The target was an acyl carrier protein from the Terrabacteria group: MDYALAIKSFLEDRFLVTFDEYITEDTDLFKAGVIESKGYLNILKFLQEDLDIEMTDEDLFLNVFVSLSSIIDFIEAKKVNS

The starting design was a 76-residue minibinder: NPLEEIRERVQAIVDYLEREFMPPGLAGGELGEEVRAAIVEPAAEEVDPFYARAYRSFRRVLKRAERMLAEEAAAQ

Backbone model:
């Protein structure tokens, strides 16, 4: 499964954005106003339920998912350890 | 301060979960910590289990961040 494409498509569809020169892979989605607490939880639910990625308390403490690139990095780290 | 950024973000998530998934009349109410502790796990029939687990997890994470910030302050 192409997890990077999956999460990118989820974000674009759920939050009605297109990643481009204005909202990039590194853009802080909270500061840009794209997501808030509800949106963040929607992302976590997608990771757990659709991508089958388990989240520990340590993961939640260390991984403040603020950008597309940070989410992809987290997913790739989990895939290496699985 | 990265630790304060973590605390602020996690606090906002906990606040959202308490507002959205706590029974009416308990959100922000004076019944307080004792009552919240008694209903930390919302009824499964009323709440997707994901949100109940997320609430418990983020409360633990928030307490951890707060403890670490207090330790930083005490070290001055």
């Amino acid at each position: 499964m192409d997890y990077a494409l999956a999460i990118k498509s989820f974000l674009e569809d759920r939050f009605l954005v297109t990643f481009d020169e204005y909202i990039t892979e590194d853009t802080d989605l909270f500061k840009a106003g794209v997501i808030e607490s509800k949106g963040y939880l929607n992302i976590l639910k997608f990771l757990q339920e659709d991508l089958d990625i388990e989240m520990t308390d340590e993961d939640l403490f260390l991984n403040v998912f603020v950008s597309l690139s940070s989410i992809i990095d987290f997913i790739e780290a989990k895939k290496v350890n699985s | 301060n990265p630790l304060e950024e973590i605390r602020e973000r996690v606090q906002a998530i906990v606040d959202y979960l308490e507002r959205e998934f706590m029974p009416p009349g308990l959100a922000g109410g004076e019944l307080g910590e004792e009552v919240r502790a008694a209903i930390v796990e919302p009824a499964a029939e009323e709440v997707d289990p994901f949100y109940a687990r997320a609430y418990r997890s983020f409360r633990r994470v928030l307490k951890r961040a707060e403890r670490m910030l207090a330790e930083e302050a005490a070290a001055q």

The site on the target was a mostly helical surface, with hydrophobic residues (F30, Y40, L41, L44, L60, F61, V64 and F65) alongside charged ones such as K45, D57 and E58. The binder faced it with helices 1 and 3. Every structure and effect described here was predicted, and none rests on a binding measurement. At each step a script mutated the best design so far, called the reference, and the variant was compared with it. Mutations always refer to the binder.

Step 1 made F50S, in helix 3, and the variant was predicted to be a far worse binder than the reference. Binder F50 had rested against target L44, K45 and Q48, whereas the serine variant could not be placed on the target with confidence. A small polar side chain probably could not cover the surface that the ring had buried.

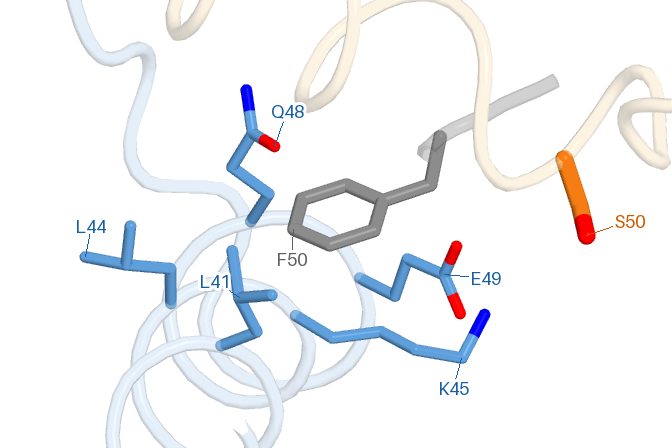
F50S laid onto the earlier pose near target L44, K45 and Q48, with the old side chain gray, the new one orange and target residues blue. Dashes in these pictures mark polar contacts in a single prediction; the discussion ignores those that don't recur across predictions.

Step 2 combined R9L/P42A/E45Q/E46L, and this binder was expected to attach far less firmly. Binder R9, in helix 1, had touched target F30 and V64, while the three helix 2 positions had no lasting contact. No reliable binding arrangement emerged, and the loss could not be pinned on any one mutation.

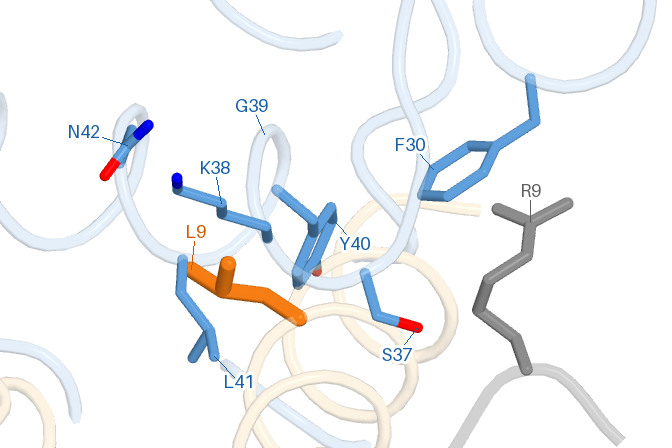
R9L laid onto the earlier pose, with target F30 and the stretch from S37 to N42.

Step 3 tried R9I alone, which the prediction placed about level with the reference. Isoleucine kept the contacts with target F30 and V64, and binder Y51 picked up target L41. This suggested that, in this design, a nonpolar side chain could do the packing work of arginine's long carbon stem.

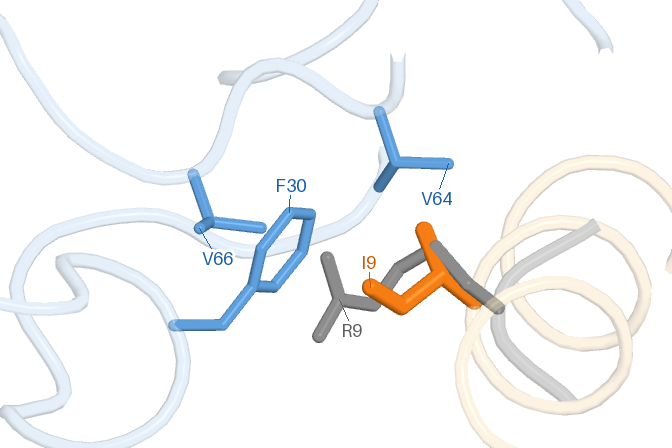
R9I beside target F30, V64 and V66.

Step 4 introduced R9Q/A12Y/F58I/V61A, giving a far worse predicted binder. In helix 3, binder F58 had nestled against target Y40, L44 and L60, and binder V61 against target D57 and F61. In helix 1, binder R9 had met target F30 and V64, and binder A12 had a backbone hydrogen bond to target S37. The variant had no trustworthy pose. Shrinking two hydrophobic side chains while enlarging an alanine may have spoiled the fit, but the effects could not be separated.

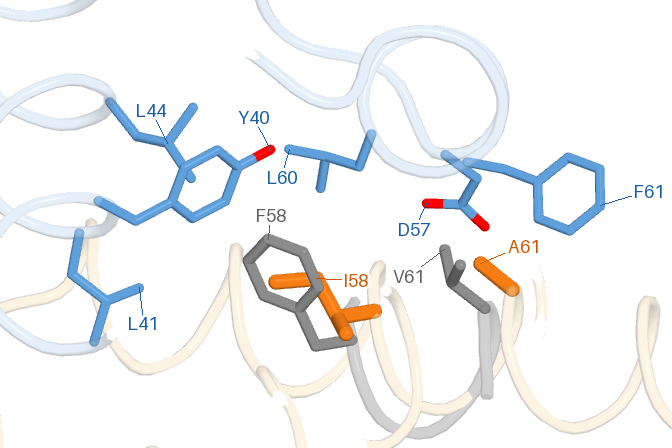
F58I and V61A with target Y40, L44, D57, L60 and F61.

In step 5, the binder carrying R60N was expected to hold on about as firmly as before. The salt bridge from this helix 3 position to target D57 became a hydrogen bond. Elsewhere, binder E5 paired with target K31, binder R9 came near that same positive charge, and binder I13 gained a backbone hydrogen bond to target S37. A neutral polar partner for target D57 seemed sufficient.

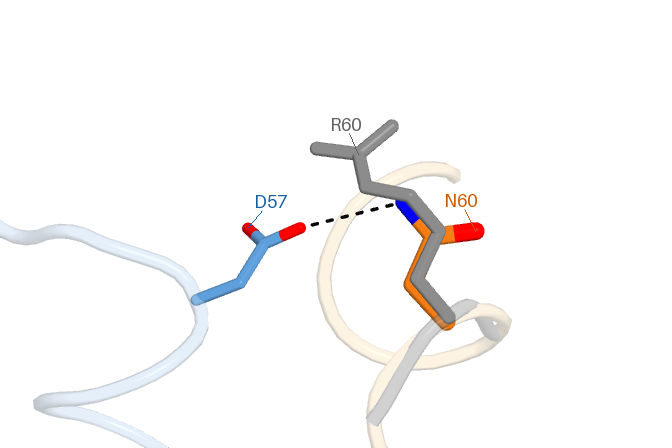
R60N facing target D57.

Step 6 made R64L, in helix 3, and the calculation put it above the reference. Leucine gave up a salt bridge to target E58 but stayed against target F61, while binder E5 gained a salt bridge to target K31. Leucine plausibly suited the aromatic ring well enough to make the lost charge pair dispensable. R64L was carried forward.

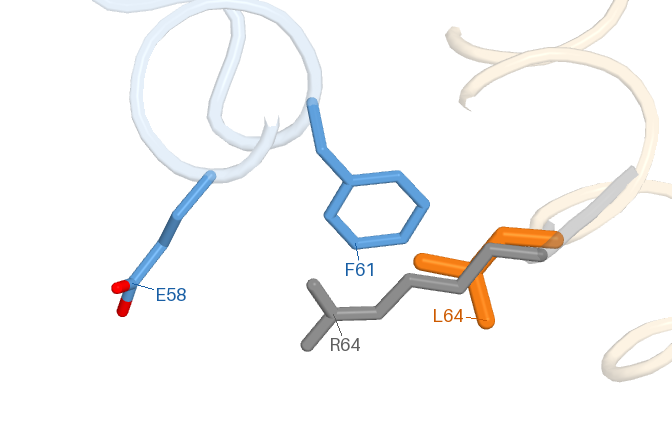
R64L next to target E58 and F61.

Step 7 tested S57Y, also in helix 3, and the variant was modelled as a far worse binder. Serine's hydrogen bond to target D57 gave way to tyrosine lying against target L60, and binder Y51 and F58 both reached target L41. The added contacts did not compensate, perhaps because the ring was too bulky for this spot.

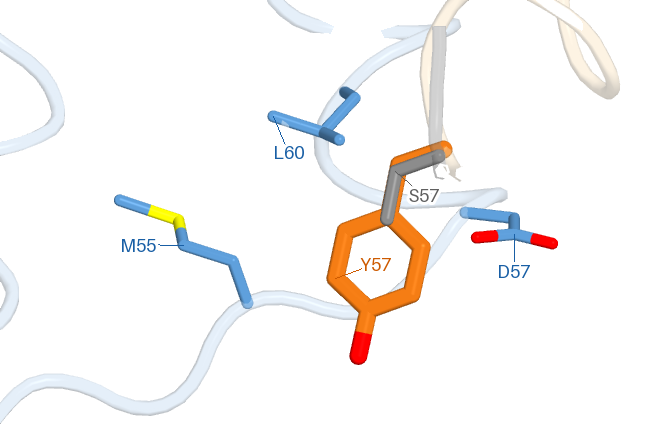
S57Y among target M55, D57 and L60.

Step 8 brought G29L/R53S/V61I/L64R, with attachment predicted to be far weaker. Binder I61 added target L60 to its neighbours, while the restored R64 paired with target E58 but missed target F61. Binder E5 and R9 lost their salt bridges to target K31 and D28, respectively. The binder's loop position 29 had no stable contact, and its R53 had only grazed target Q48. Crowding by the larger isoleucine was one possible cause, though no variant isolated it.

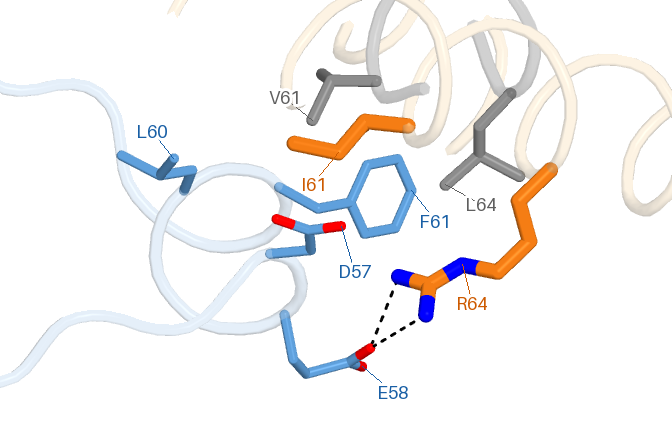
V61I and L64R with target D57, E58, L60 and F61.

Step 9 made V35E/P42A/E46K/L64R, which was computed to be roughly level with the reference. The three helix 2 positions had no persistent contact before or after. This time binder R64 both paired with target E58 and leaned on target F61, so either arginine or leucine appeared workable when that ring stayed covered. The reference kept its leucine.

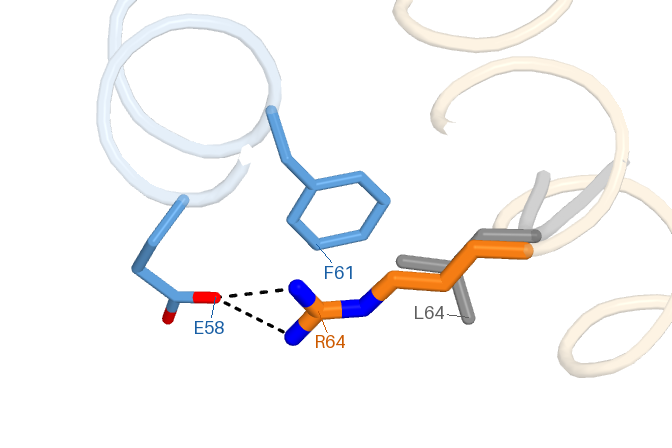
L64R beside target E58 and F61.

Step 10 combined N1S/P2M/G29M/L64R, and the result was a better predicted binder than the reference. Binder M2, at the start of helix 1, reached target F65, which proline had not engaged. The binder's loop residues S1 and M29 made no regular contact, and its R64 again met target E58 and F61. The flexible, hydrophobic methionine against an aromatic ring was a plausible source of the gain, although it was never tested alone. All four mutations were kept, returning position 64 to arginine.

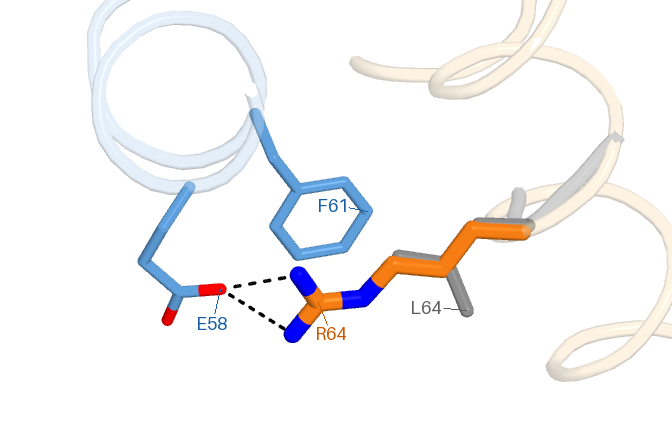
L64R with target E58 and F61 drawn alongside.

With E5L/I6E/R9W/D48H in step 11, the binder was expected to attach far less firmly. Binder I6 had sat against target F61, V64 and F65, and binder E5 had also touched that last ring. Binder R9 had contacted target F30, V64 and F65, with a salt bridge to target D28 and a hydrogen bond to the target's V64 backbone. The binder's loop residue D48 had paired with target K45. No dependable pose was found. Putting a charge into a hydrophobic patch while removing salt bridges was a likely explanation.

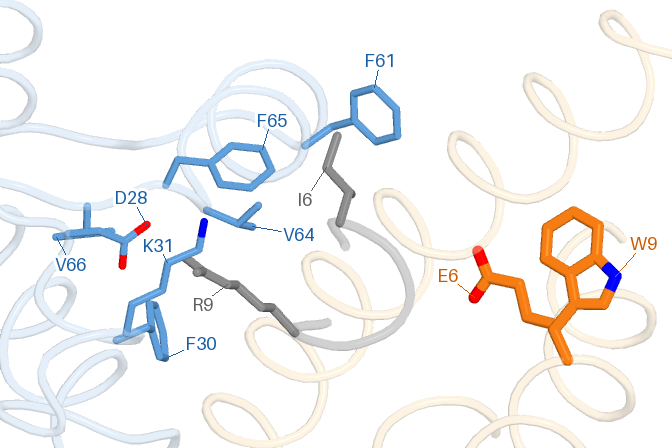
R9W and I6E laid onto the earlier pose near target D28, F30, F61, V64 and F65.

Step 12 tried F50W, and the prediction left it about even with the reference. Tryptophan kept target L44 and K45, spread to target L41, Q48 and E49, and hydrogen-bonded to that glutamine. Binder Y51 and F58 also gained contact with target K45 and L41, respectively. Taken with F50S, this suggested that the position needed a substantial hydrophobic side chain and that phenylalanine was already enough.

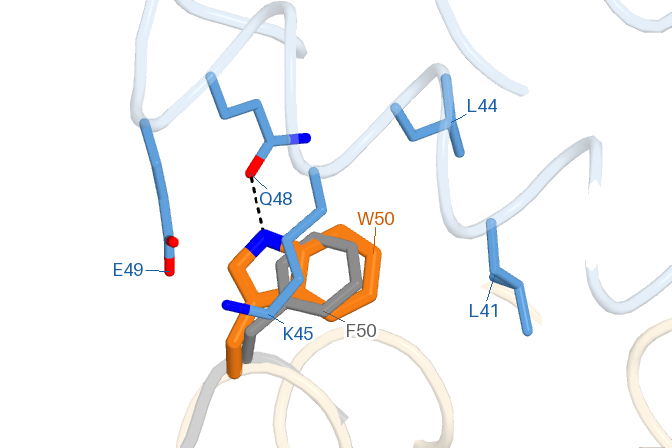
F50W with target L41, L44, K45, Q48 and E49.

Step 13 made L17M, in helix 1, and the variant was predicted to be about as good a binder as the reference. Methionine lay against target L41 just as leucine had, as might be expected from two hydrophobic side chains of similar size.

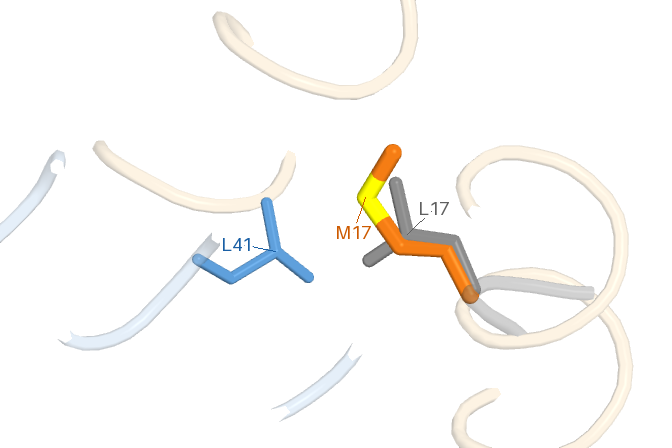
L17M next to target L41.

In step 14, the binder carrying I13Y was expected to attach less firmly. This helix 1 isoleucine had touched target S37, Y40 and L41. Tyrosine kept the first two but lost the leucine, which binder F58 picked up. The compact, branched side chain probably fitted this surface better than a long, flat ring.

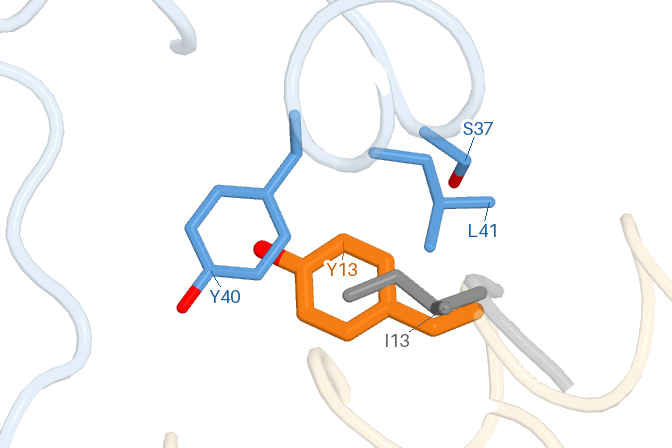
I13Y with target S37, Y40 and L41.

Step 15 tested S57E, which the calculation placed about level with the reference. Glutamate lost the hydrogen bond to target D57, brought a like charge close to it and rested on target L60, while binder F50 gained target L41. The contacts did not explain why the apparent repulsion cost so little.

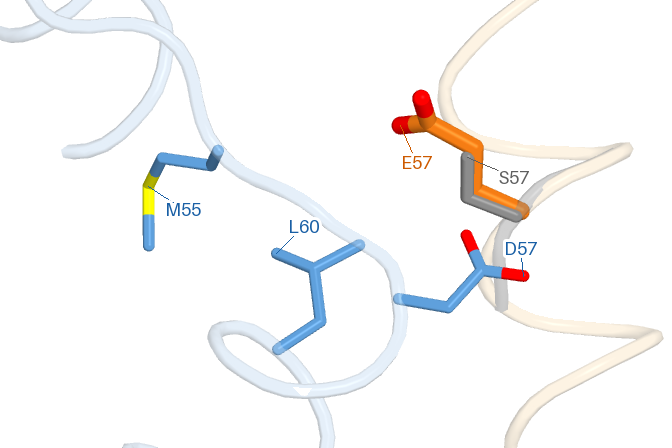
S57E near target M55, D57 and L60.

Step 16 introduced R9P/L17D/F50Y/F58V, producing a far worse predicted binder. All four original residues had touched hydrophobic parts of the target, and the variant could not be positioned reliably. Proline may have disrupted helix 1, aspartate would be a poor neighbour for target L41, and valine would fill less of the space by target Y40, L44 and L60. Each mutation's share remained unknown.

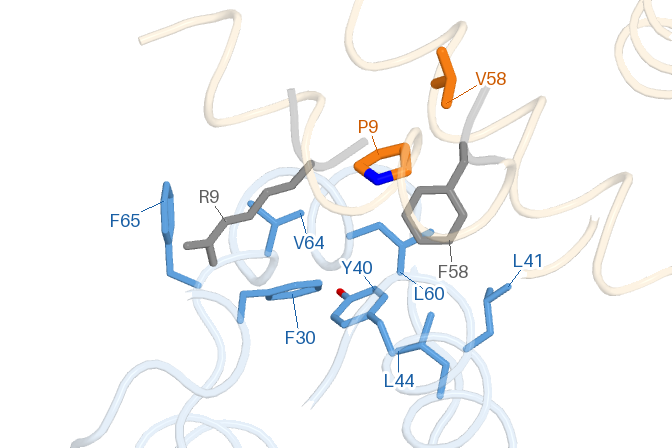
R9P and F58V laid onto the earlier pose near target F30, Y40, L44, L60 and V64.

Step 17 applied S57Y to the current reference, and the modelled attachment was far less firm. As in step 7, tyrosine traded the hydrogen bond to target D57 for contact with target L60. Binder R60 now lay against target D57, and binder E5 was no longer near the like charge of target D28. Since glutamate had lost the same hydrogen bond without a clear penalty, the rigid bulk of the ring was the likelier problem.

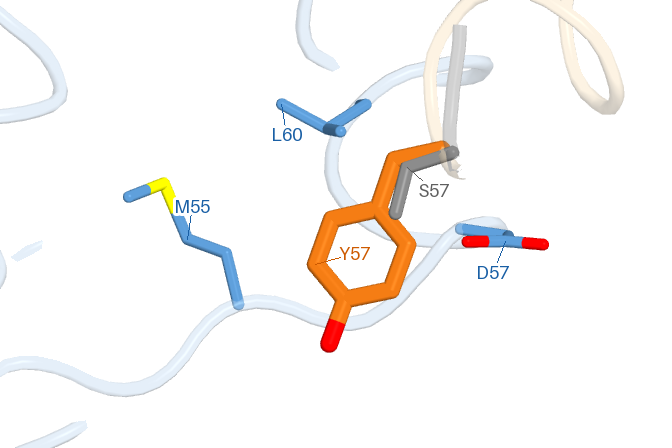
S57Y with target M55, D57 and L60.

Step 18 made Y51L, in helix 3, and the prediction ranked it above the reference. Tyrosine had only brushed target N42 and K45, and leucine made similarly faint contact with target L41. Binder E5 lost its proximity to the like-charged target D28, and binder R64 lost its salt bridge to target E58. These contacts did not clearly explain the gain, though a smaller side chain may have let the helix settle better. Y51L was carried forward.

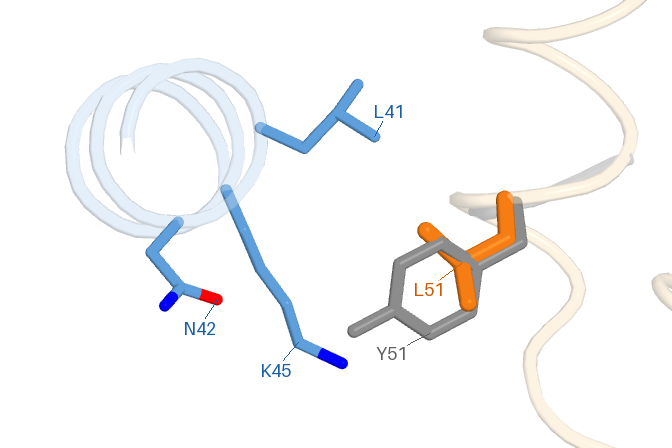
Y51L beside target L41, N42 and K45.

Step 19 tried E5I, in helix 1, and the variant was predicted to be a worse binder. Glutamate had lain against target F65, but isoleucine made no lasting contact, and binder R9 lost its contact with that ring too. Glutamate may have helped to position the nearby arginine, something extra hydrophobicity could not replace.

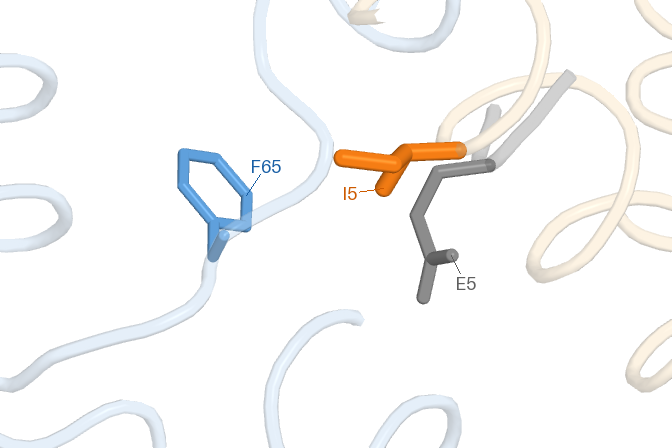
E5I near target F65.

The best design overall came from step 18 and differed from the start by N1S/P2M/G29M/Y51L. It had a confidently modelled interface and was predicted to bind far better than the starting design.

Its sequence was: SMLEEIRERVQAIVDYLEREFMPPGLAGMELGEEVRAAIVEPAAEEVDPFLARAYRSFRRVLKRAERMLAEEAAAQ

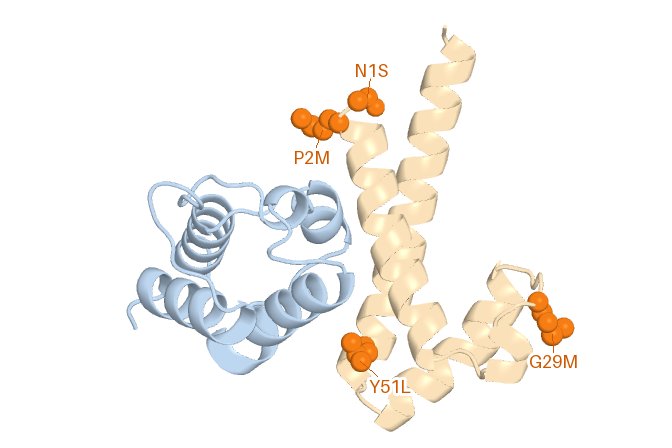
The whole final complex, with the target pale blue, the binder pale orange and the side chains that differ from the start as orange spheres.

Against this target, the predictions favored two helices presenting well-fitted hydrophobic side chains. On binder helix 1, that meant M2, L3 and I6 around target F61, V64 and F65, and Y16, a compact I13 and leucine or methionine at 17 around target L41. Binder R9 supplied both packing and a salt bridge to target D28, although isoleucine had served as well in the starting design, and glutamate was preferred to isoleucine at 5.

On binder helix 3, they favored phenylalanine or tryptophan at 50, leucine over tyrosine at 51, and serine or flexible glutamate at 57. Binder F58 covered target Y40, L44 and L60, while binder V61, M68 and either arginine or leucine at 64 gathered around target F61. Binder D48 kept its pairing with target K45, but the salt bridges from binder positions 60 and 64 appeared optional. The predictions argued against serine at 50 and tyrosine at 13 or 57. Less certainly, because these mutations came in groups, they also argued against shrinking binder F58, placing proline in the middle of helix 1, or putting acidic residues at its hydrophobic positions 6 and 17.